# Substitutions in a minibinder against 3-isopropylmalate dehydratase

The target is the small subunit of bacterial 3-isopropylmalate dehydratase.

Target sequence: MQTNRCWKFGEDIDTDQILPSQYLLLSSVEEMMKHAMAPQASHFAQEAEPGDIIVAGANFGCGSSREQAPMVLKAHGIKAVIAPSFGRIYFRNSINLGLLTIELKETEEFSDGDRIAVDVDNGIVFNATTEKEYRFEPPSGLPKKILDAGGLLAYLDEQKKTWRADPASAT

Starting binder: GRLSGPSRALQRAYRRRMLDVLLARSQEAQRKLDQVRDLYATQGAPRMSEEQQQAAEDELDELGEIIAEMFDRVEAIENM

Predicted complex (target, then binder):
Amino acid sequence: MQTNRCWKFGEDIDTDQILPSQYLLLSSVEEMMKHAMAPQASHFAQEAEPGDIIVAGANFGCGSSREQAPMVLKAHGIKAVIAPSFGRIYFRNSINLGLLTIELKETEEFSDGDRIAVDVDNGIVFNATTEKEYRFEPPSGLPKKILDAGGLLAYLDEQKKTWRADPASAT
Amino acid sequence: GRLSGPSRALQRAYRRRMLDVLLARSQEAQRKLDQVRDLYATQGAPRMSEEQQQAAEDELDELGEIIAEMFDRVEAIENM
Repeated sequence: MQTNRCWKFGEDIDTDQILPSQYLLLSSVEEMMKHAMAPQASHFAQEAEPGDIIVAGANFGCGSSREQAPMVLKAHGIKAVIAPSFGRIYFRNSINLGLLTIELKETEEFSDGDRIAVDVDNGIVFNATTEKEYRFEPPSGLPKKILDAGGLLAYLDEQKKTWRADPASAT
Repeated sequence: GRLSGPSRALQRAYRRRMLDVLLARSQEAQRKLDQVRDLYATQGAPRMSEEQQQAAEDELDELGEIIAEMFDRVEAIENM
């Protein structure tokens, strides 16, 4: 099972801490992502690797409605954000961009730099550093469909293709 | 017996039309996000005034809310 680095943060990580507003109007995601998490971890943008995991306290993504906050985390290839709760708008924008959110209460047991593996289908988070396993409710319903497709637009595009090949016309 | 045929086909056709509308709206919102950034990149000034910066941020926040709402609208259609 592949493990990735845990980036550990505290409670109430708002969207300004994920991507400061001064960078919202940069011309591309590639420019914006250089500033991801900068107020919390100035080295995040340089050191984050695809598959890395963010573990945070309650209310991750609170604050403004900016889609750019989950967008820059997705651009770094963050596999999942694990927190006891998420801001309502952040949650939706995160799922719409295909960024997995995992609700887990035990996030205080994780430390920065821990090695984490996530089995989404079975609802398991394994901390290989502590050798502890945690259960979460796997995505289901619409969130699962959107995540499996890679985002809301991809999901809707897939639905449109399915309509053209609708087997119900054979009944 | 299974329930199939015209009733299921009509229901699927209705859901398809509604989802196609939401796809178009979602694409339009994403295009508007790009337009906001392009507008400020093409104004030629080295920097924007504080008022221009705030207006752009407010518009990006509004578009973020619209895009997040598309999740709820798609969910409602899926549960019909």

All structures and outcomes here are computed, and none is measured experimentally.

## The patch around target Arg92 and Trp163

The first mutant makes the binder substitutions Asp20→Glu, Met70→His and Phe71→Leu. Asp20 forms a salt bridge with target Lys160, Met70 grazes target Leu152, and Phe71 lies against target Arg92, Ile95, Leu142, Pro143 and Ile146. In silico, these should leave affinity about unchanged, so the starting design remains the parent. Glu20 lacks the salt bridge and the smaller Leu71 loses target Pro143 and Ile146, apparently at little net cost.

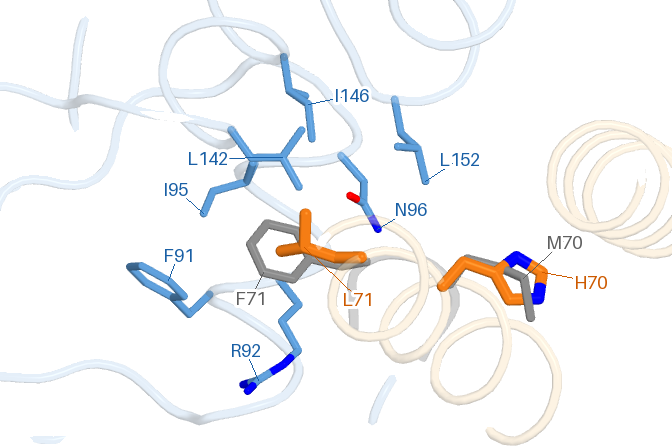
Phe71→Leu and Met70→His, with old side chains gray, new ones orange, and target residues, including Arg92, Ile95 and Leu152, blue. Dashes in these pictures mark polar contacts in a single prediction; a bond that most other predictions lack is treated as absent in the text.

Asp72→Glu and Glu75→Leu replace residues that pair with target Arg92 and touch target Leu142, respectively. This variant is predicted to bind far worse. Both contacts survive, while binder Leu19 loses target Leu156, which hardly explains so large a drop.

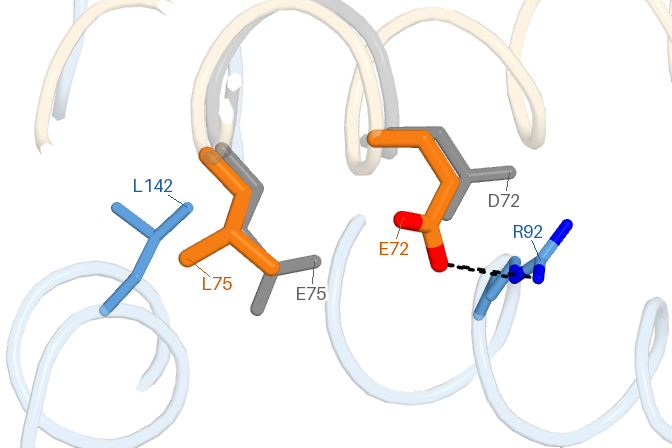
Asp72→Glu and Glu75→Leu beside target Arg92 and Leu142.

Next come Arg16→Trp and Ala68→Asn. Arg16 rests on target Trp163, and Ala68 sits against target Ile89 and Arg92, with a backbone hydrogen bond to Asn93. The modelled interface is plausibly less stable. Trp16 adds target Leu156 and Lys160, but the binder shifts and Asn68 trades the alanine's contacts for a hydrogen bond to target Asn96. Position 68 may lack room for asparagine, though either substitution could be responsible.

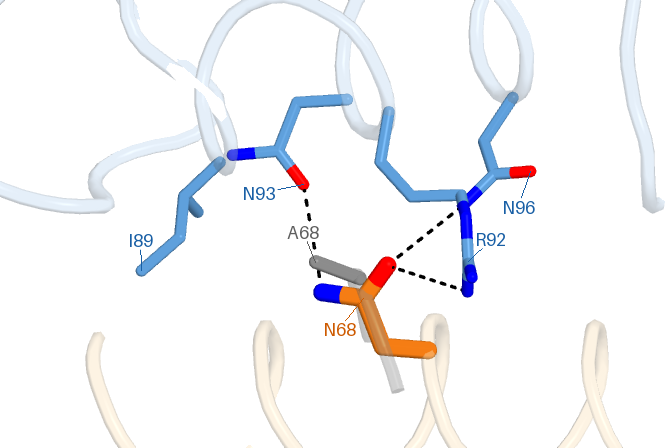
Ala68→Asn among target Ile89, Arg92, Asn93 and Asn96.

## Target Ser21 to Leu25 and the Ser64 loop

Glu57→Pro changes a residue in the binder's second helix that touches target Ser21. In silico, it should lower affinity sharply. No reliable bound arrangement emerges, probably because proline, lacking a backbone amide hydrogen, disrupts the helix.

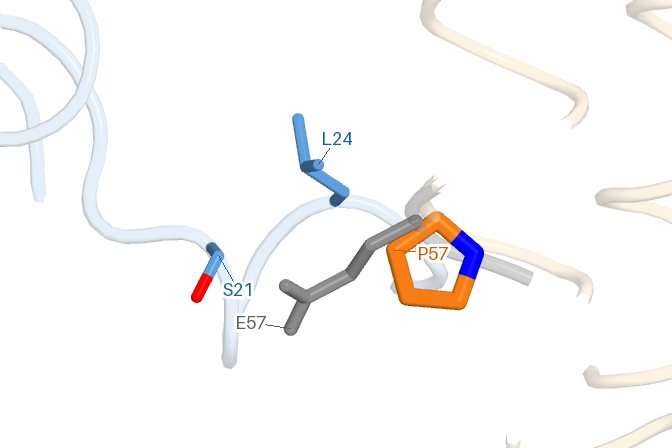
Glu57→Pro near target Ser21 and Leu24.

Leu22→Tyr, Leu60→Asn and Asp72→Glu come together. Leu22 brushes target Leu156, Leu60 leans on target Leu24, and Asp72 pairs with target Arg92. The variant is expected to bind far worse. Its placement on the target is uncertain. A polar asparagine may spoil the hydrophobic leucine pairing, but its effect is not isolated.

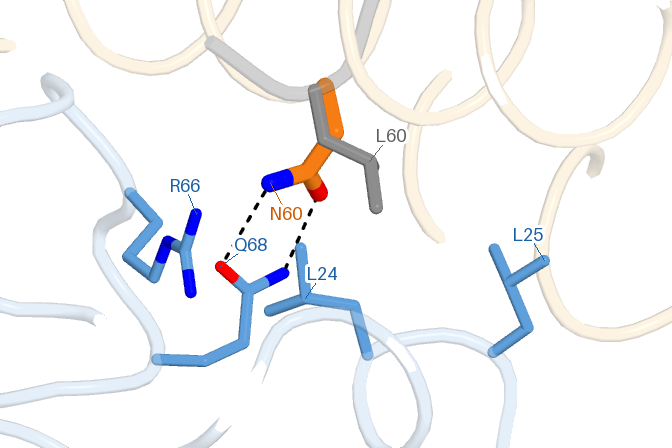
Leu60→Asn with target Leu24, Leu25, Arg66 and Gln68.

Ala56→Leu and Asp61→Ile alter residues facing target Leu25 and Ser64, respectively. The computed interface is plausibly less stable. Both contacts remain and Ile61 adds target Ser65, but binder Met48 loses target Leu25. The bulkier Leu56 may crowd that site, or isoleucine may suit the polar serine loop poorly.

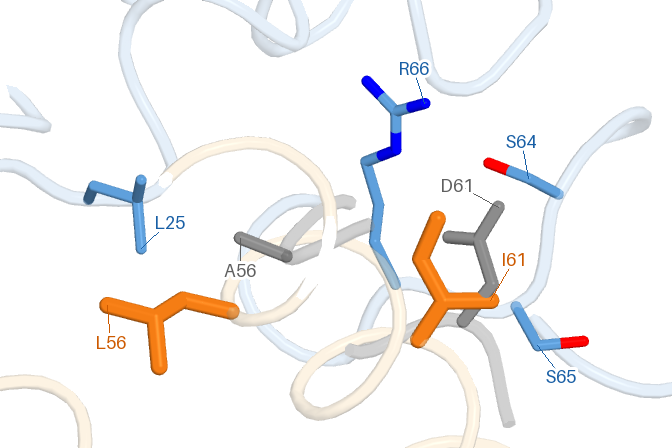
Asp61→Ile and Ala56→Leu with target Leu25, Ser64 and Ser65.

## Target Glu67, Arg92 and Leu142

Ile67→Met changes a residue that makes a backbone hydrogen bond with target Asn96. In silico, it should raise affinity, and this mutant becomes the parent. Met67 keeps the bond and reaches target Glu67, perhaps because an unbranched, flexible side chain fits more easily. Farther away, binder Arg16 gains a salt bridge to target Asp166.

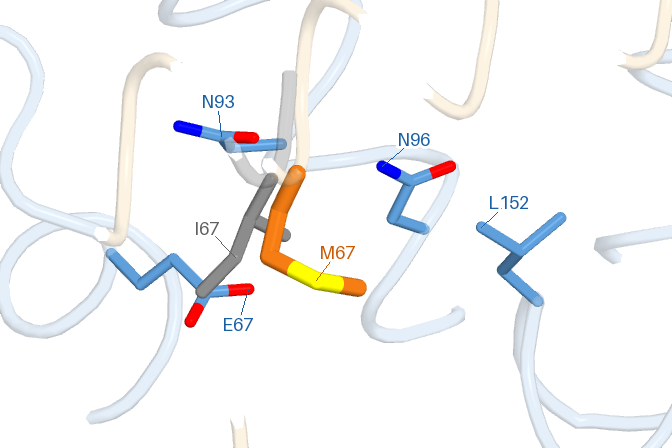
Binder Ile67→Met with target Glu67, Asn93, Asn96 and Leu152.

Asp72→Glu now appears alone, lengthening the partner of target Arg92. The variant probably binds worse, according to the prediction. The salt bridge persists, but contacts elsewhere go, including the backbone hydrogen bond between binder Asp61 and target Ser65. Accommodating the extra methylene may nudge the helix, so length seems to matter even when charge is conserved.

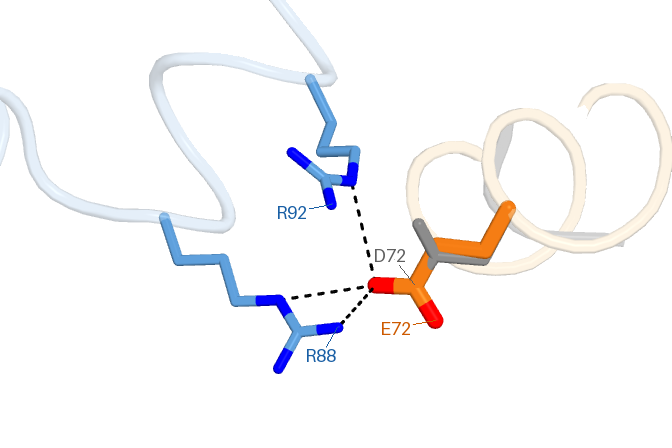
Asp72→Glu beside target Arg88 and Arg92.

Val74→Arg and Glu78→Ile follow. Val74 touches target Leu142 and Leu156, while Glu78 has a salt bridge to target Lys145 and a hydrogen bond to target Tyr155. The modelled interface is much less stable. No trustworthy complex is found. Placing a charge among leucines and removing the glutamate's polar bonds could each contribute.

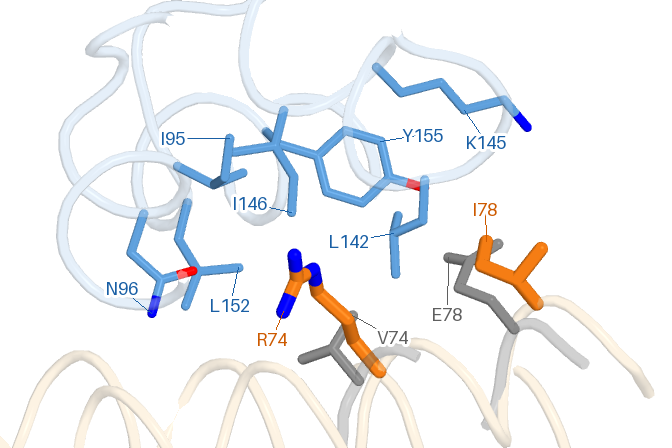
Val74→Arg and Glu78→Ile near target Leu142, Lys145 and Tyr155.

Gln30→Tyr is paired with Phe71→Tyr. In this parent Gln30 has no lasting contact, and Phe71 meets target Arg92, Ile95, Asn96, Pro143 and Ile146. In silico, the pair should raise affinity, and both are carried forward. Tyr30 hydrogen-bonds to target Glu67 and lies against it and Leu153, while Tyr71 exchanges target Pro143 for Leu142. The new anchor on the first helix is a likely reason, although the tyrosines are not tested separately.

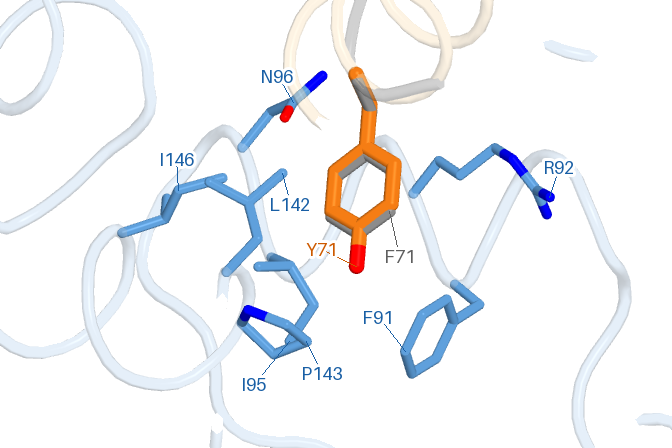
Phe71→Tyr among target Arg92, Ile95, Asn96, Leu142 and Ile146.

## Around target Leu152 and Leu153

The next mutant carries Leu22→Trp, Ser26→Met and Asp72→Tyr. Leu22 skims target Leu156, Ser26 skims target Leu152, Leu153 and Leu156, and Asp72 pairs with target Arg92. This variant is predicted to bind far worse. Met26 settles on target Leu152 and Leu153, Trp22 finds no steady partner, and Tyr72 replaces the salt bridge with a hydrogen bond. Losing the short acid is a plausible cause, since every mutant lacking Asp72 fares poorly.

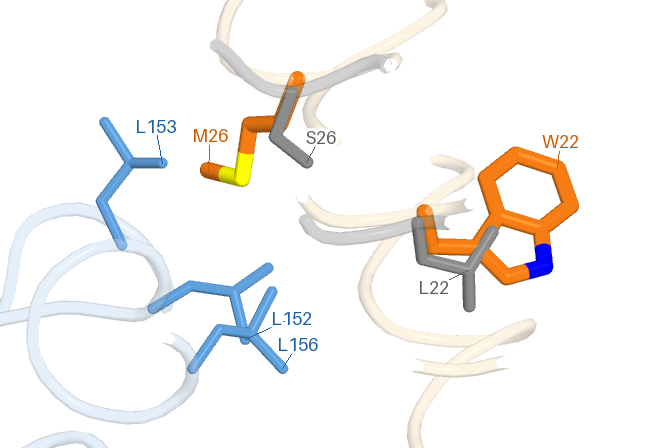
Ser26→Met and Leu22→Trp with target Leu152, Leu153 and Leu156.

Tyr30→His accompanies the reversions Met67→Ile and Tyr71→Phe. Tyr30 and Met67 both touch target Glu67, and Tyr71 occupies the patch around target Ile95. The computed interface is plausibly less stable. His30 keeps the hydrogen bond to target Glu67 but no longer lies against it, Ile67 retains the methionine's contacts, and Phe71 swaps target Asn96 for Pro143. The smaller ring at 30 may contribute, as may undoing the earlier gain from methionine.

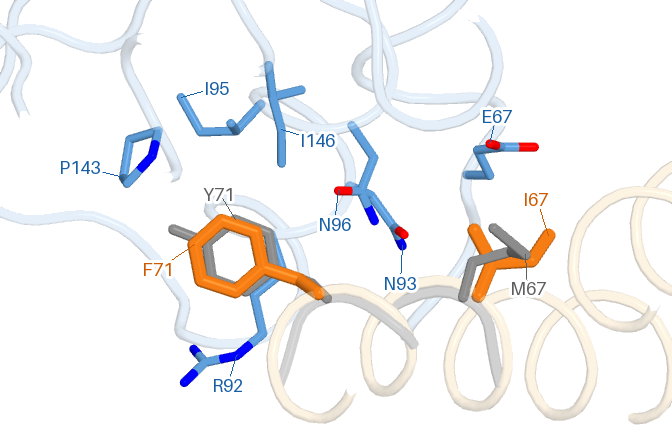
Tyr71→Phe and Met67→Ile with target Glu67, Arg92, Ile95 and Asn96.

Ser26→His, Ala45→Leu and Met70→His change loosely engaged positions: Ser26 and Met70 only graze the leucine patch around target Leu152, and Ala45, in the binder's loop, has no regular partner. In silico, the set should raise affinity, and it becomes the parent. His26 rests on target Leu152 and Leu153, while Leu45 and His70 add no contacts. Elsewhere, binder Arg16 and Glu65 gain hydrogen bonds to target Ser169 and Ser65, respectively. The ring at 26 may fill a gap, though the credit belongs to the set.

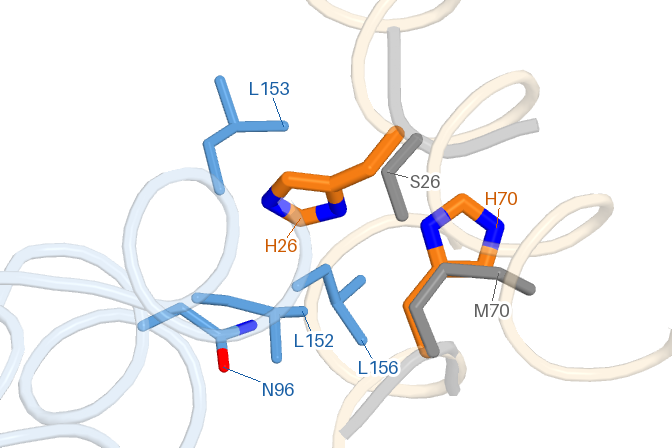
Ser26→His and Met70→His near target Asn96, Leu152, Leu153 and Leu156.

## The target's C-terminal helices and the interface rim

Asp20→Glu, on its own, lengthens a residue that pairs with target Lys160 and touches target Trp163. The variant is expected to bind about equally and is not kept. Glu20 holds the tryptophan contact but again lacks the salt bridge, suggesting that this bridge contributes little.

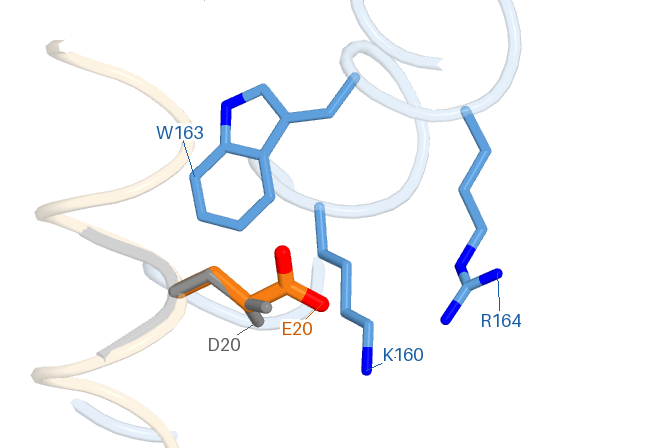
Asp20→Glu with target Lys160, Trp163 and Arg164.

Glu78→Asp shortens a residue hydrogen-bonded to target Tyr155. The modelled interface is plausibly as stable as before, and the parent stays. Asp78 forms a salt bridge with target Lys145 instead, so one polar interaction may compensate for the other.

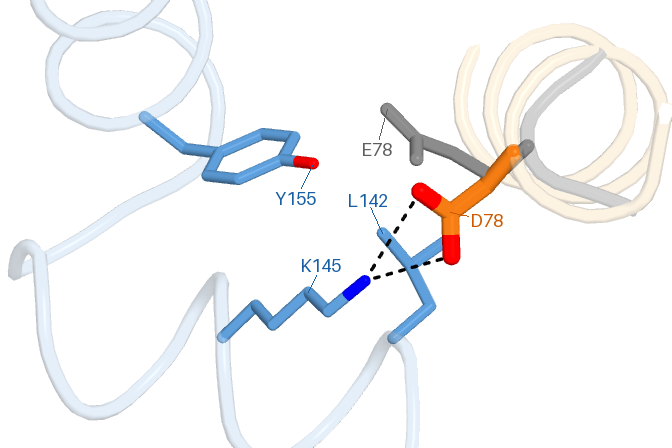
Glu78→Asp with target Leu142, Lys145 and Tyr155.

His26→Tyr, Glu57→Leu and Asp61→Gln are combined. His26 contacts target Leu152 and Leu153, Glu57 brushes target Ser21 and Leu24, and Asp61 skims the target's Ser64 loop. In silico, the combination should lower affinity. Tyr26 keeps both leucines, Leu57 meets target Leu24 and Leu25, and Gln61 touches target Ser65, while binder Arg16 loses its salt bridge to target Asp166. These contacts offer no clear explanation.

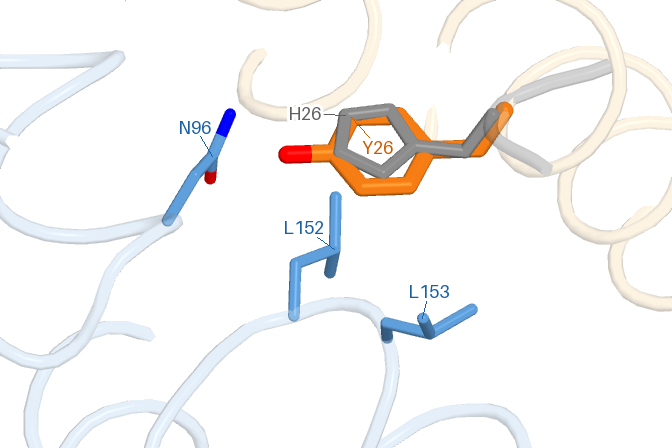
His26→Tyr beside target Asn96, Leu152 and Leu153.

Leu19→Phe comes with Gln53→Arg. Leu19 lies against target Leu156 and Trp163, and Gln53 has no consistent contact. Predicted binding is about equal, so neither is retained. Phe19 exchanges target Trp163 for Gln159, and Arg53 stays unengaged. Binder Arg16 again loses target Asp166, which suggests that this salt bridge is dispensable.

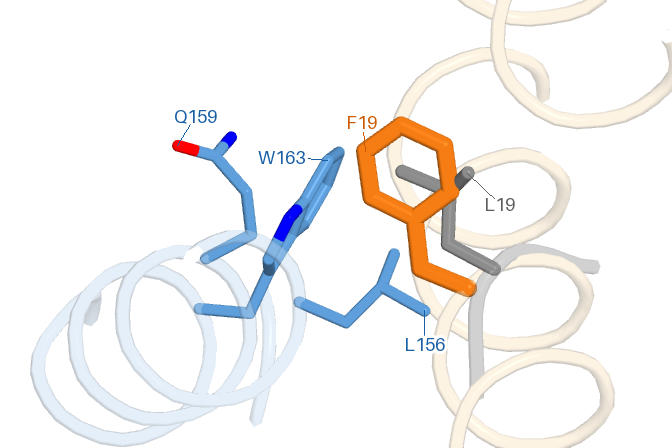
Leu19→Phe with target Leu156, Gln159 and Trp163.

Met18→Gln alters a residue with no persistent target contact. The computed interface is plausibly as stable as before, leaving the parent in place. Gln18 also stays clear of the target, which likely explains the indifference.

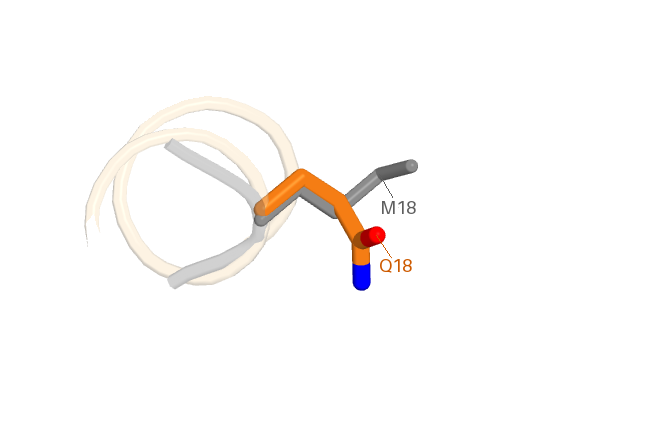
Met18→Gln, with no target residue near enough to draw.

## The whole interface

The best design carries Ser26→His, Gln30→Tyr, Ala45→Leu, Ile67→Met, Met70→His and Phe71→Tyr. Its interface is modelled with confidence, and it is predicted to bind far better than the starting binder.

Final binder: GRLSGPSRALQRAYRRRMLDVLLARHQEAYRKLDQVRDLYATQGLPRMSEEQQQAAEDELDELGEIMAEHYDRVEAIENM

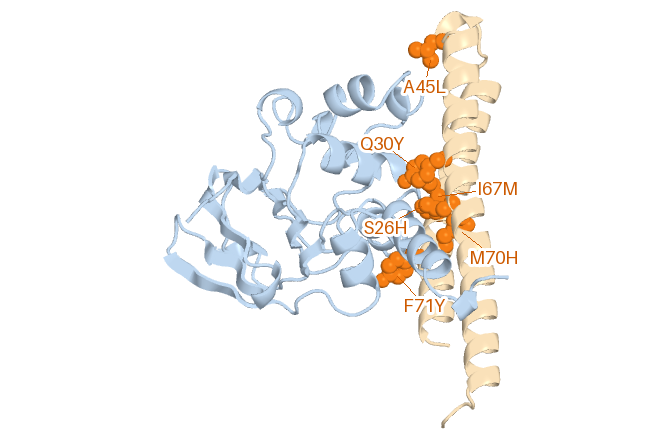
The final complex, with the target pale blue, the binder pale orange, and side chains that differ from the start as orange spheres.

The predictions favor a binder that engages this target with both helices. On the second, they favor flexible Met67 against target Glu67 and short, acidic Asp72 against target Arg92, both supported by single substitutions. Combined substitutions suggest a small residue at 68, tyrosine at 71, and hydrophobic residues at 60 and 74 facing target leucines. Either acid serves at 78. On the first helix, the favored design has Tyr30 bonding to target Glu67 and His26 covering target Leu152 and Leu153, while positions 18 to 20 tolerate the changes tried.

The predictions disfavor proline at 57 and a longer acid at 72. Less certainly, they disfavor polar or charged residues at 60 and 74, a hydrophobic residue at 75 or 78, and extra bulk at 56, 61 and 68.